# Mutating a minibinder against a DUF3427 domain-containing protein

The binder covered a patch of the Hymenobacter DUF3427 domain-containing protein where a short helical stretch meets several loops. Alanine, threonine and asparagine side chains lay there among charged residues, mostly lysines and arginines.

Target sequence: MKTLTVMYRPSRTYTSDSLIVNKLYSRRDLRELFAINDATINTGVFRPKGTNSVWLFVTEEKAADKIQYKDKLEGDILKWQGQLSGRTDKLIMSHATEHIELLVFYRHSKREYPSAAFRYLGRFEYESHQAGKPTSFLLVVNKE

Starting binder, 81 residues: SLAELEEEAGAHIDAIEYLLANNDDDEETDEKIYDVLVQTKQGLDGKFLSIAPALRAKLRRKYERLLAKYDRRMAKRAAQQ

Structure prediction before any mutation:
Amino acid sequence: MKTLTVMYRPSRTYTSDSLIVNKLYSRRDLRELFAINDATINTGVFRPKGTNSVWLFVTEEKAADKIQYKDKLEGDILKWQGQLSGRTDKLIMSHATEHIELLVFYRHSKREYPSAAFRYLGRFEYESHQAGKPTSFLLVVNKE
Amino acid sequence: SLAELEEEAGAHIDAIEYLLANNDDDEETDEKIYDVLVQTKQGLDGKFLSIAPALRAKLRRKYERLLAKYDRRMAKRAAQQ
């Protein structure tokens, strides 16, 4: 007989259930859709409270004078640098075993789309990383 | 839960650091930094008081350093105008 926790009740949802692949979303759109007040949405990695989702906001074209070129979408593969602190590195690496989805919102530049929007690319999967500060990740689109 | 509060507190500090490290000197970025600074201070003076004391002290020290960096950013911009 399998032993299951009868009191297990995930209090979290998957925000991909409310999102449409290839549709444009600004941070304002997402704040309104999911009733988000948390100002940390203004970053590159955000986990909406009460969900099993992590949102990655990716802007490929960065100013050449600041951060080394690091984030690049090449077909189904996203080269992405994590947070400088490394705080979310373990979450990214273990997301699948923790039943957490990684959702990518992508734009080539801040001006590619109106209202500073991103194109929602759907779910991605952790593939590999190289240690560093920040850690460099390879993430692959989940076509399933 | 306590783990969730600790993660949230860390996320707030990370957000300030992220925004200050990113390049743009525009008013929109300044407003985003200010918004996170305000929410972070409210948290550190409220709901984050219950997190592990060592972590709380670490995050307060980081907050003070980042606030000072923000103040210098704003002073530099004022001097250039």

Every structure and binding outcome here was computed, and none was measured.

At the start, the binder's first helix laid H12, A15 and Y18 across target T40, T43 and G44, while binder E8 and D14 formed salt bridges with target K49 and R87, respectively. The second helix set K32 against target N42, and V36 and Q39 against target A39. From the connecting loop, binder D24 paired with target K110.

Round 1. In the model, A21Y rendered the binder about as sticky toward the target as before. The alanine, on the first helix, had no steady partner, whereas the tyrosine reached target I67. An aromatic ring suits an isoleucine neighbour, but this contact apparently added little, and the starting design was retained.

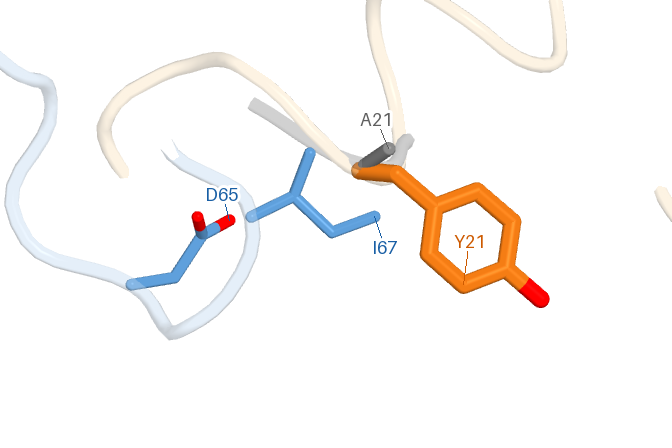
A21Y near target D65 and I67, with the old side chain gray, the new one orange and target residues blue. The close-ups each come from a single predicted structure, whose polar contacts are dashed; the description keeps to bonds found in a majority of the models.

Round 2. The predicted consequence of A11T with L19D was greatly weakened binding. On the first helix, A11 had only grazed target T40 and R87, and L19 had grazed target N42. The variant could not be placed reliably, so its contacts were unknown. Either a branched threonine or a new charge at the interface might have been responsible. Both were dropped.

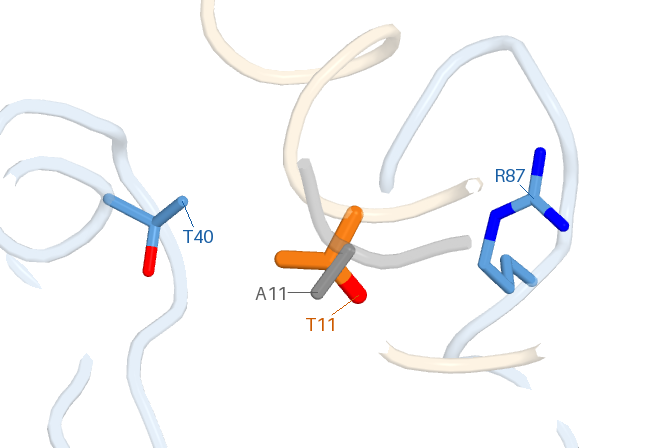
A11T beside target T40 and R87.

Round 3. Carrying G10K, the binder was expected to attach with roughly equal firmness. Where the first-helix glycine had scarcely met target R87, the lysine lay against it. Meanwhile, binder E4 lost its salt bridge to target R12, and binder Y18 lost contact with target G44. Gains and losses may have cancelled, and the starting design stayed.

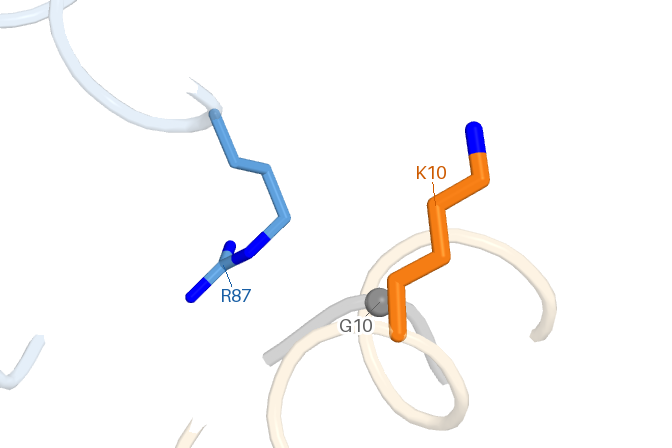
G10K beside target R87.

Round 4. When K32A was introduced, the prediction was tighter binding. This second-helix lysine had touched target N42 but also sat close to the positive charge of target R27. Alanine kept the contact without the charge, so relief of repulsion was a likely explanation. Elsewhere, binder T29 gained a hydrogen bond to target K110 and binder E8 no longer crowded target D38, although binder E4 lost its salt bridge and binder D14 its packing against target R87. This became the best design so far.

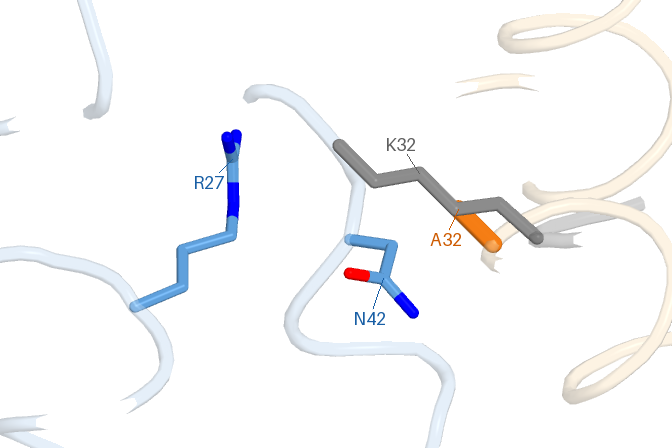
K32A with target R27 and N42.

Round 5. Judged against the best design so far, the T29Y variant's modelled hold was looser. On the second helix, the threonine's hydrogen bond to target K110 gave way to one from tyrosine to target R107. Both side chains carry a hydroxyl, but the shorter one perhaps placed it more usefully. Binder D14 settled back against target R87, yet that did not compensate, and the threonine stayed.

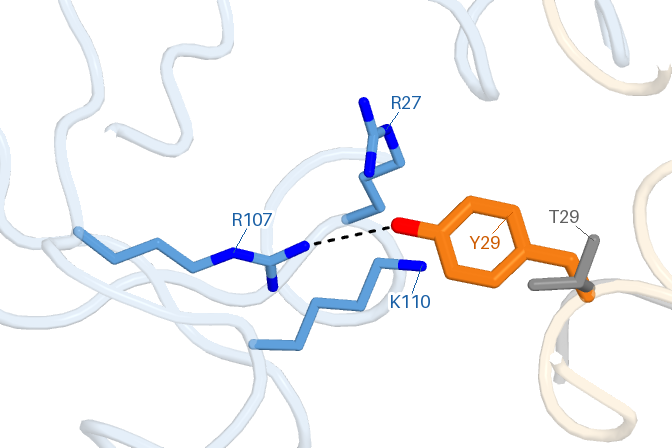
T29Y among target R27, R107 and K110.

Round 6. The A15L variant was predicted to lose much of its affinity. The first-helix alanine had rested on target T40, and leucine touched target N42 and T43 as well. Binder E28 and D35 even gained salt bridges to target R107 and R31. However, binder D14, Y18 and L19 lost their respective contacts with target S85, T43 and N42. The larger side chain probably wedged its own helix out of position, a reminder that new contacts need not mean a better fit. It was discarded.

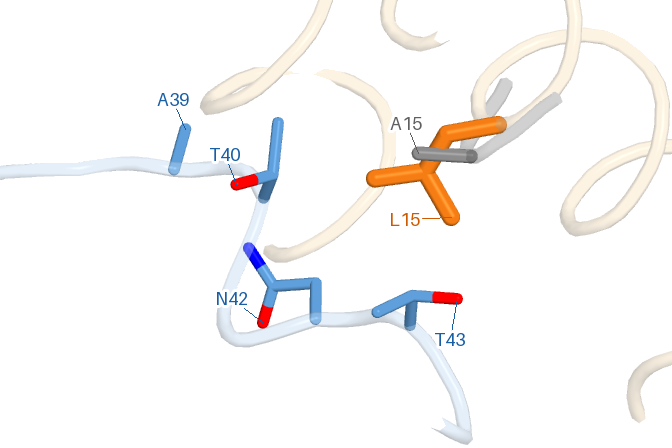
A15L with target A39, T40, N42 and T43.

Round 7. Together, A15R and L19A rendered the modelled binder far less sticky. Binder A15 had sat against target T40 and binder L19 against target N42, and no trustworthy arrangement emerged for the variant. Arginine may have been too bulky, or shortening the leucine may have removed useful packing, but the effects could not be separated. Neither was kept.

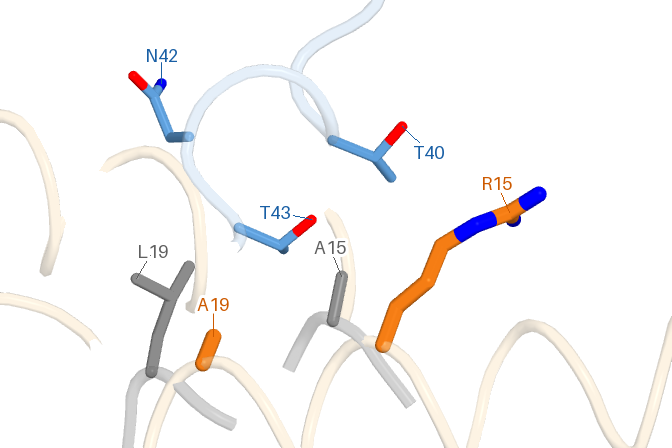
A15R and L19A with target T40, N42 and T43.

Round 8. The computed consequence of D14N with Q39R was severely weakened binding. Binder D14 had hydrogen-bonded to target S85 and paired with target R87, while binder Q39 had hydrogen-bonded to the target backbone at N37 and A39. The variant's placement was uncertain. Asparagine removed a complementary charge and arginine brought a positive one toward a basic surface, so either could have hurt. Both were set aside.

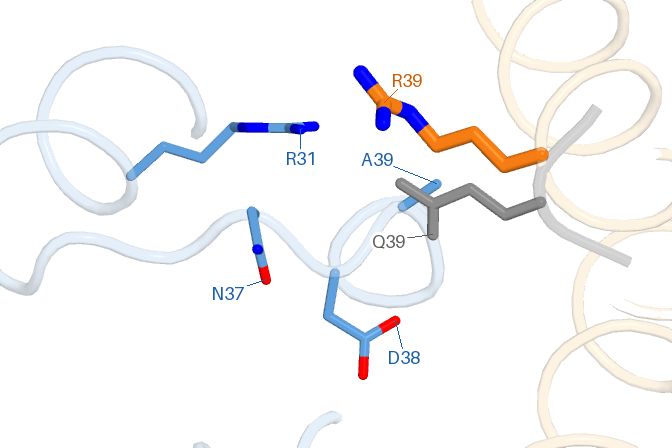
Q39R near target R31, N37, D38 and A39.

Round 9. Carrying Q39V, the binder was predicted to attach less firmly. Valine has no side-chain amide, so the second helix lost the glutamine's hydrogen bonds to the target backbone, and this position now only brushed target A39. Binder A32 also came away from target N42. Lost reach and hydrogen bonding plausibly explained the result, and glutamine remained.

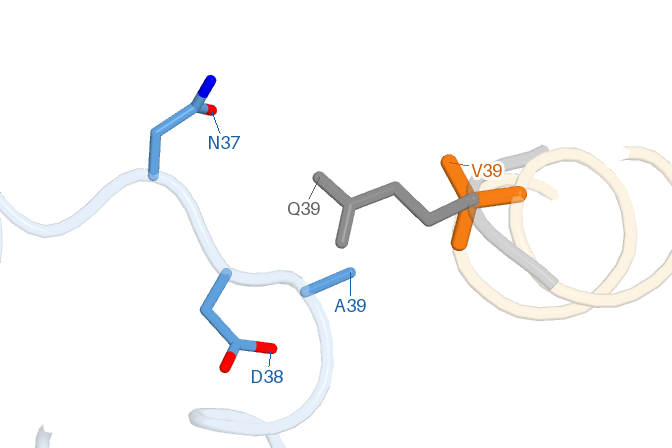
Q39V beside target N37, D38 and A39.

Round 10. When A21F and Y34W were introduced, predicted binding held about steady. Phenylalanine at binder position 21 skimmed target K66, as alanine had, and neither aromatic residue at position 34 of the second helix had a lasting target contact. Binder D14 regained packing on target R87, while binder E8 approached the like-charged target D38. The added bulk seemingly found little to engage, and neither mutation was carried forward.

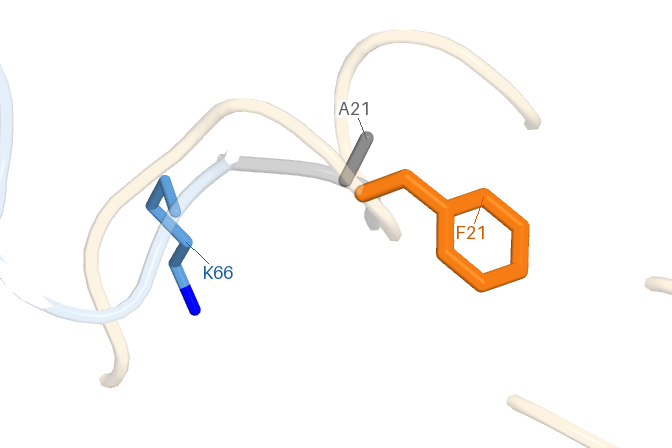
A21F near target K66.

Round 11. Judged against the best design so far, the variant with N22D and D35Y had a modelled hold neither clearly firmer nor looser. Both original residues had made only glancing contacts. In the binder's loop, D22 now formed a salt bridge with target K110, and on the second helix Y35 lay against target A39 and hydrogen-bonded to the backbone of target N37. These favorable-looking contacts did not explain the unchanged outcome, and the pair was left behind.

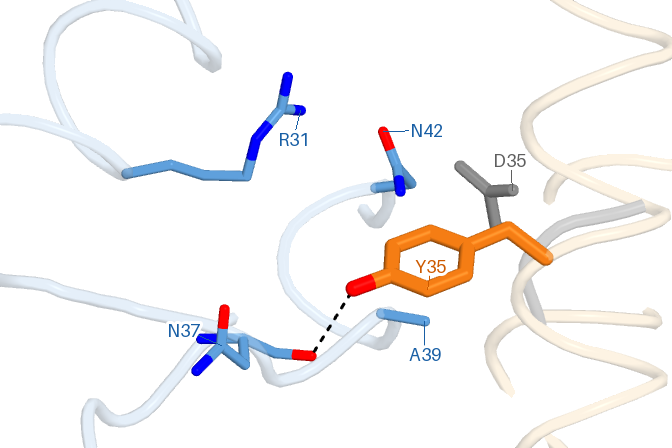
D35Y with target R31, N37, A39 and N42.

Round 12. The variant with E8D and E28Y lost predicted affinity. On the first helix, the shorter D8 kept the salt bridge to target K49 but sat near the negative target D38. On the second, E28 had lightly touched target K110 and A116, and tyrosine grazed only the latter. Repulsion between the aspartates or removal of an acid near a lysine could have mattered, even though binder K47 no longer lay near target K49. The pair was not adopted.

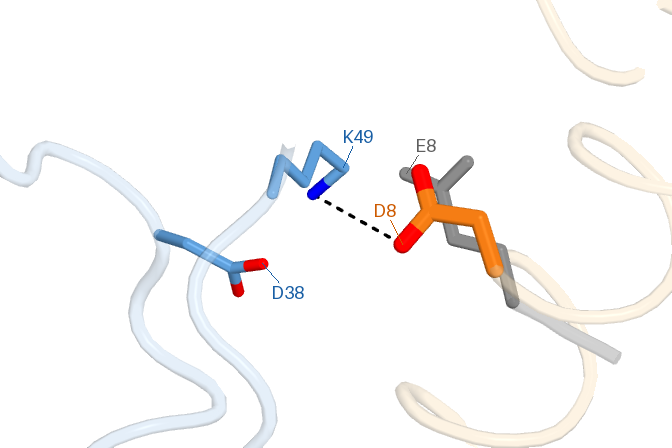
E8D with target D38 and K49.

Round 13. In the model, Q39F rendered the binder far less sticky toward the target. The glutamine had bonded to the backbone of target N37 and A39, and with phenylalanine no dependable complex was obtained. Like valine, the ring could not supply those hydrogen bonds, and its rigid bulk may have made matters worse. Glutamine stayed.

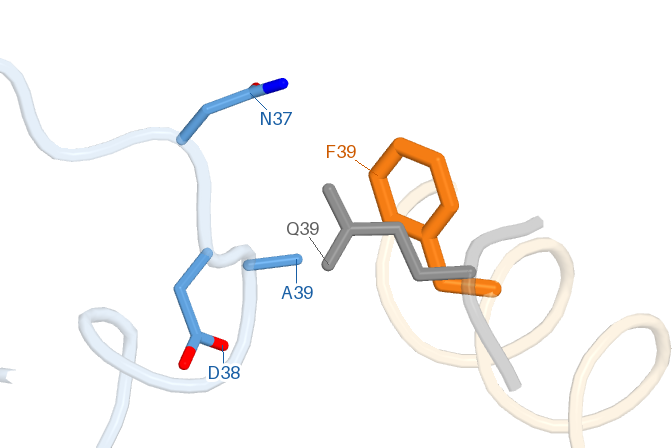
Q39F beside target N37, D38 and A39.

Round 14. The predicted consequence of E8D with G10K was strengthened binding. Binder K10 lay along target R87, which glycine had hardly reached, and binder D14 packed against that arginine again. Binder D8, however, lost the salt bridge to target K49 and sat near target D38, so the contacts explained the gain only partly. Lysine also favors a helix more than glycine does, which may have helped. Since G10K alone had made little difference in the starting design, neither mutation could take sole credit. Both joined K32A in the best design so far.

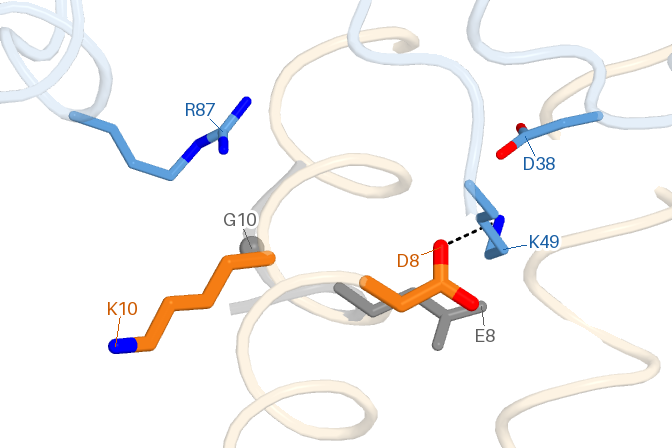
E8D and G10K with target D38, K49 and R87.

Round 15. Carrying D35E, the binder was expected to attach more firmly. The second-helix aspartate had merely brushed target A39. Glutamate, longer by one methylene group, rested on that alanine and formed a salt bridge with target R31. Because the charge was unchanged, extra reach was the likely benefit. The mutation entered the best design so far.

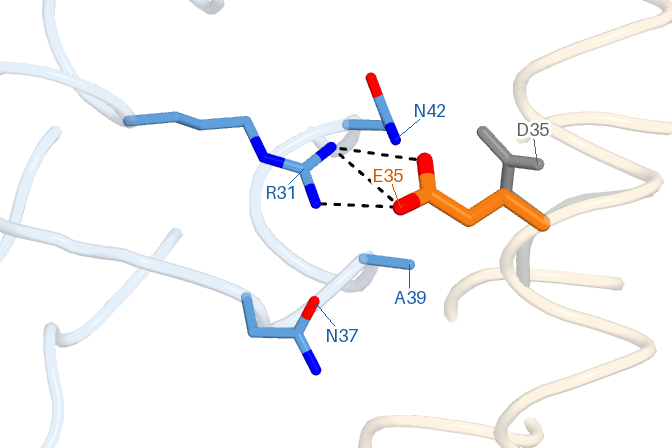
D35E with target R31, N37, A39 and N42.

Round 16. When A15M was introduced, the prediction was much looser binding. Alanine had fitted against target T40, whereas the methionine variant had no reliable placement. Together with the leucine result, and the less clear-cut arginine one, this suggested too little room for a large side chain, even a flexible one. Alanine was retained.

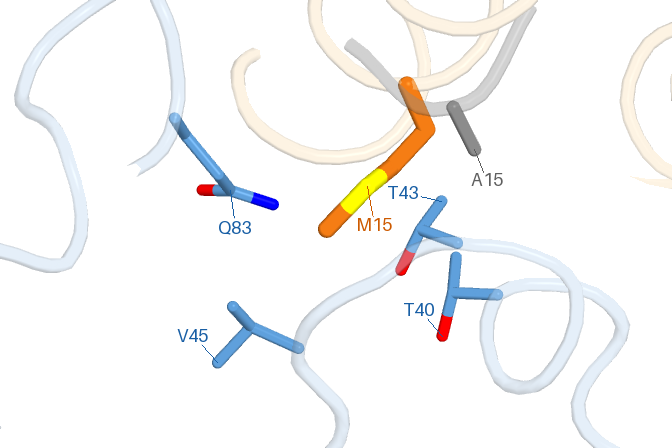
A15M among target T40, T43, V45 and Q83.

Round 17. Judged against the best design so far, the D26N variant's computed hold was looser. In the binder's loop, D26 had formed a salt bridge with target K110. Asparagine made no steady contact, and binder T29 also lost its hydrogen bond to that lysine. Since the two side chains are similar in size, the charge was probably what counted, and the aspartate stayed.

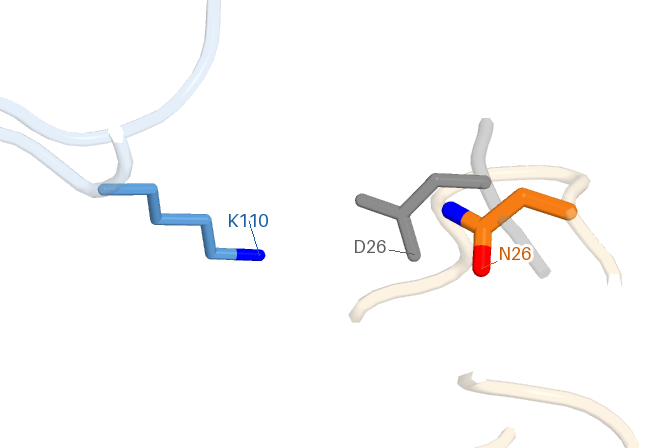
D26N near target K110.

Round 18. The E35G variant was predicted to lose affinity. Removing the side chain erased the salt bridge to target R31 and left only a faint touch on target A39. This supported the idea that reach mattered here, although glycine may also have loosened the second helix. Glutamate was kept.

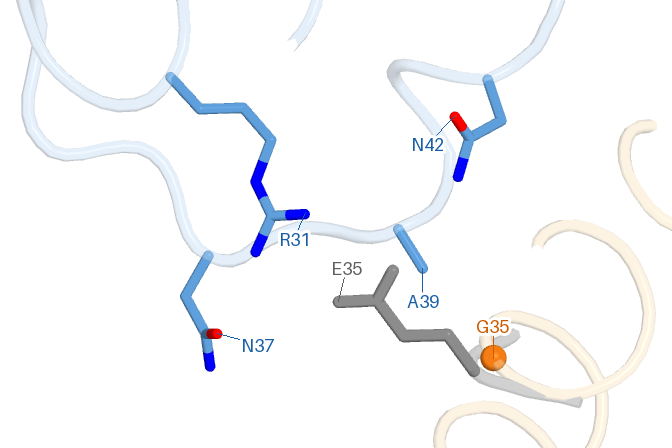
E35G with target R31, N37, A39 and N42.

The best design overall came from round 15 and carried E8D, G10K, K32A and D35E. It was predicted to bind far better than the start, and its interface was modelled with confidence.

Final sequence: SLAELEEDAKAHIDAIEYLLANNDDDEETDEAIYEVLVQTKQGLDGKFLSIAPALRAKLRRKYERLLAKYDRRMAKRAAQQ

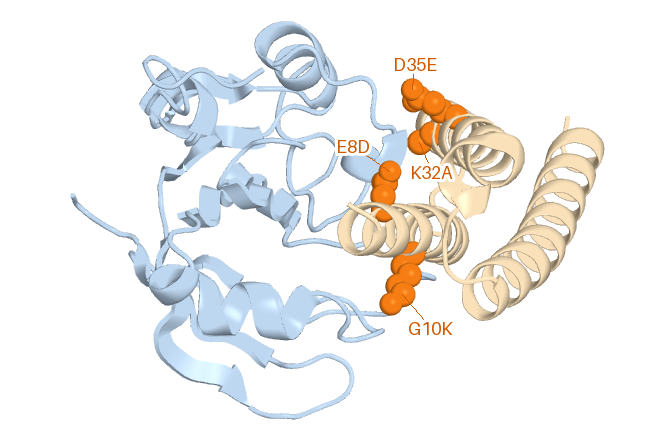
The whole final complex, with the target pale blue, the binder pale orange and the side chains changed by E8D, G10K, K32A and D35E as orange spheres.

Against this target, the predictions favored a close fit over the stretch from target A39 to T43. That meant a small alanine at binder position 15, flanked by H12, Y18 and L19, and a glutamine at binder position 39 to hydrogen-bond with the target backbone, with V36 packing alongside. Large residues at 15 and hydrophobic replacements at 39 were the clearest things to avoid, while aromatic rings at 21 offered no evident gain.

Around that center, the predictions favored acids able to reach the target's basic side chains: binder E35 for target R31, and binder D26, accompanied by D24 and the short hydroxyl-bearing T29, for target K110. Binder E7 and D14 paired with target R87, though their individual worth was not isolated, and binder D8 and K10 were favored only as a pair. At binder position 32, near target R27, the predictions favored a small neutral side chain over a positive charge.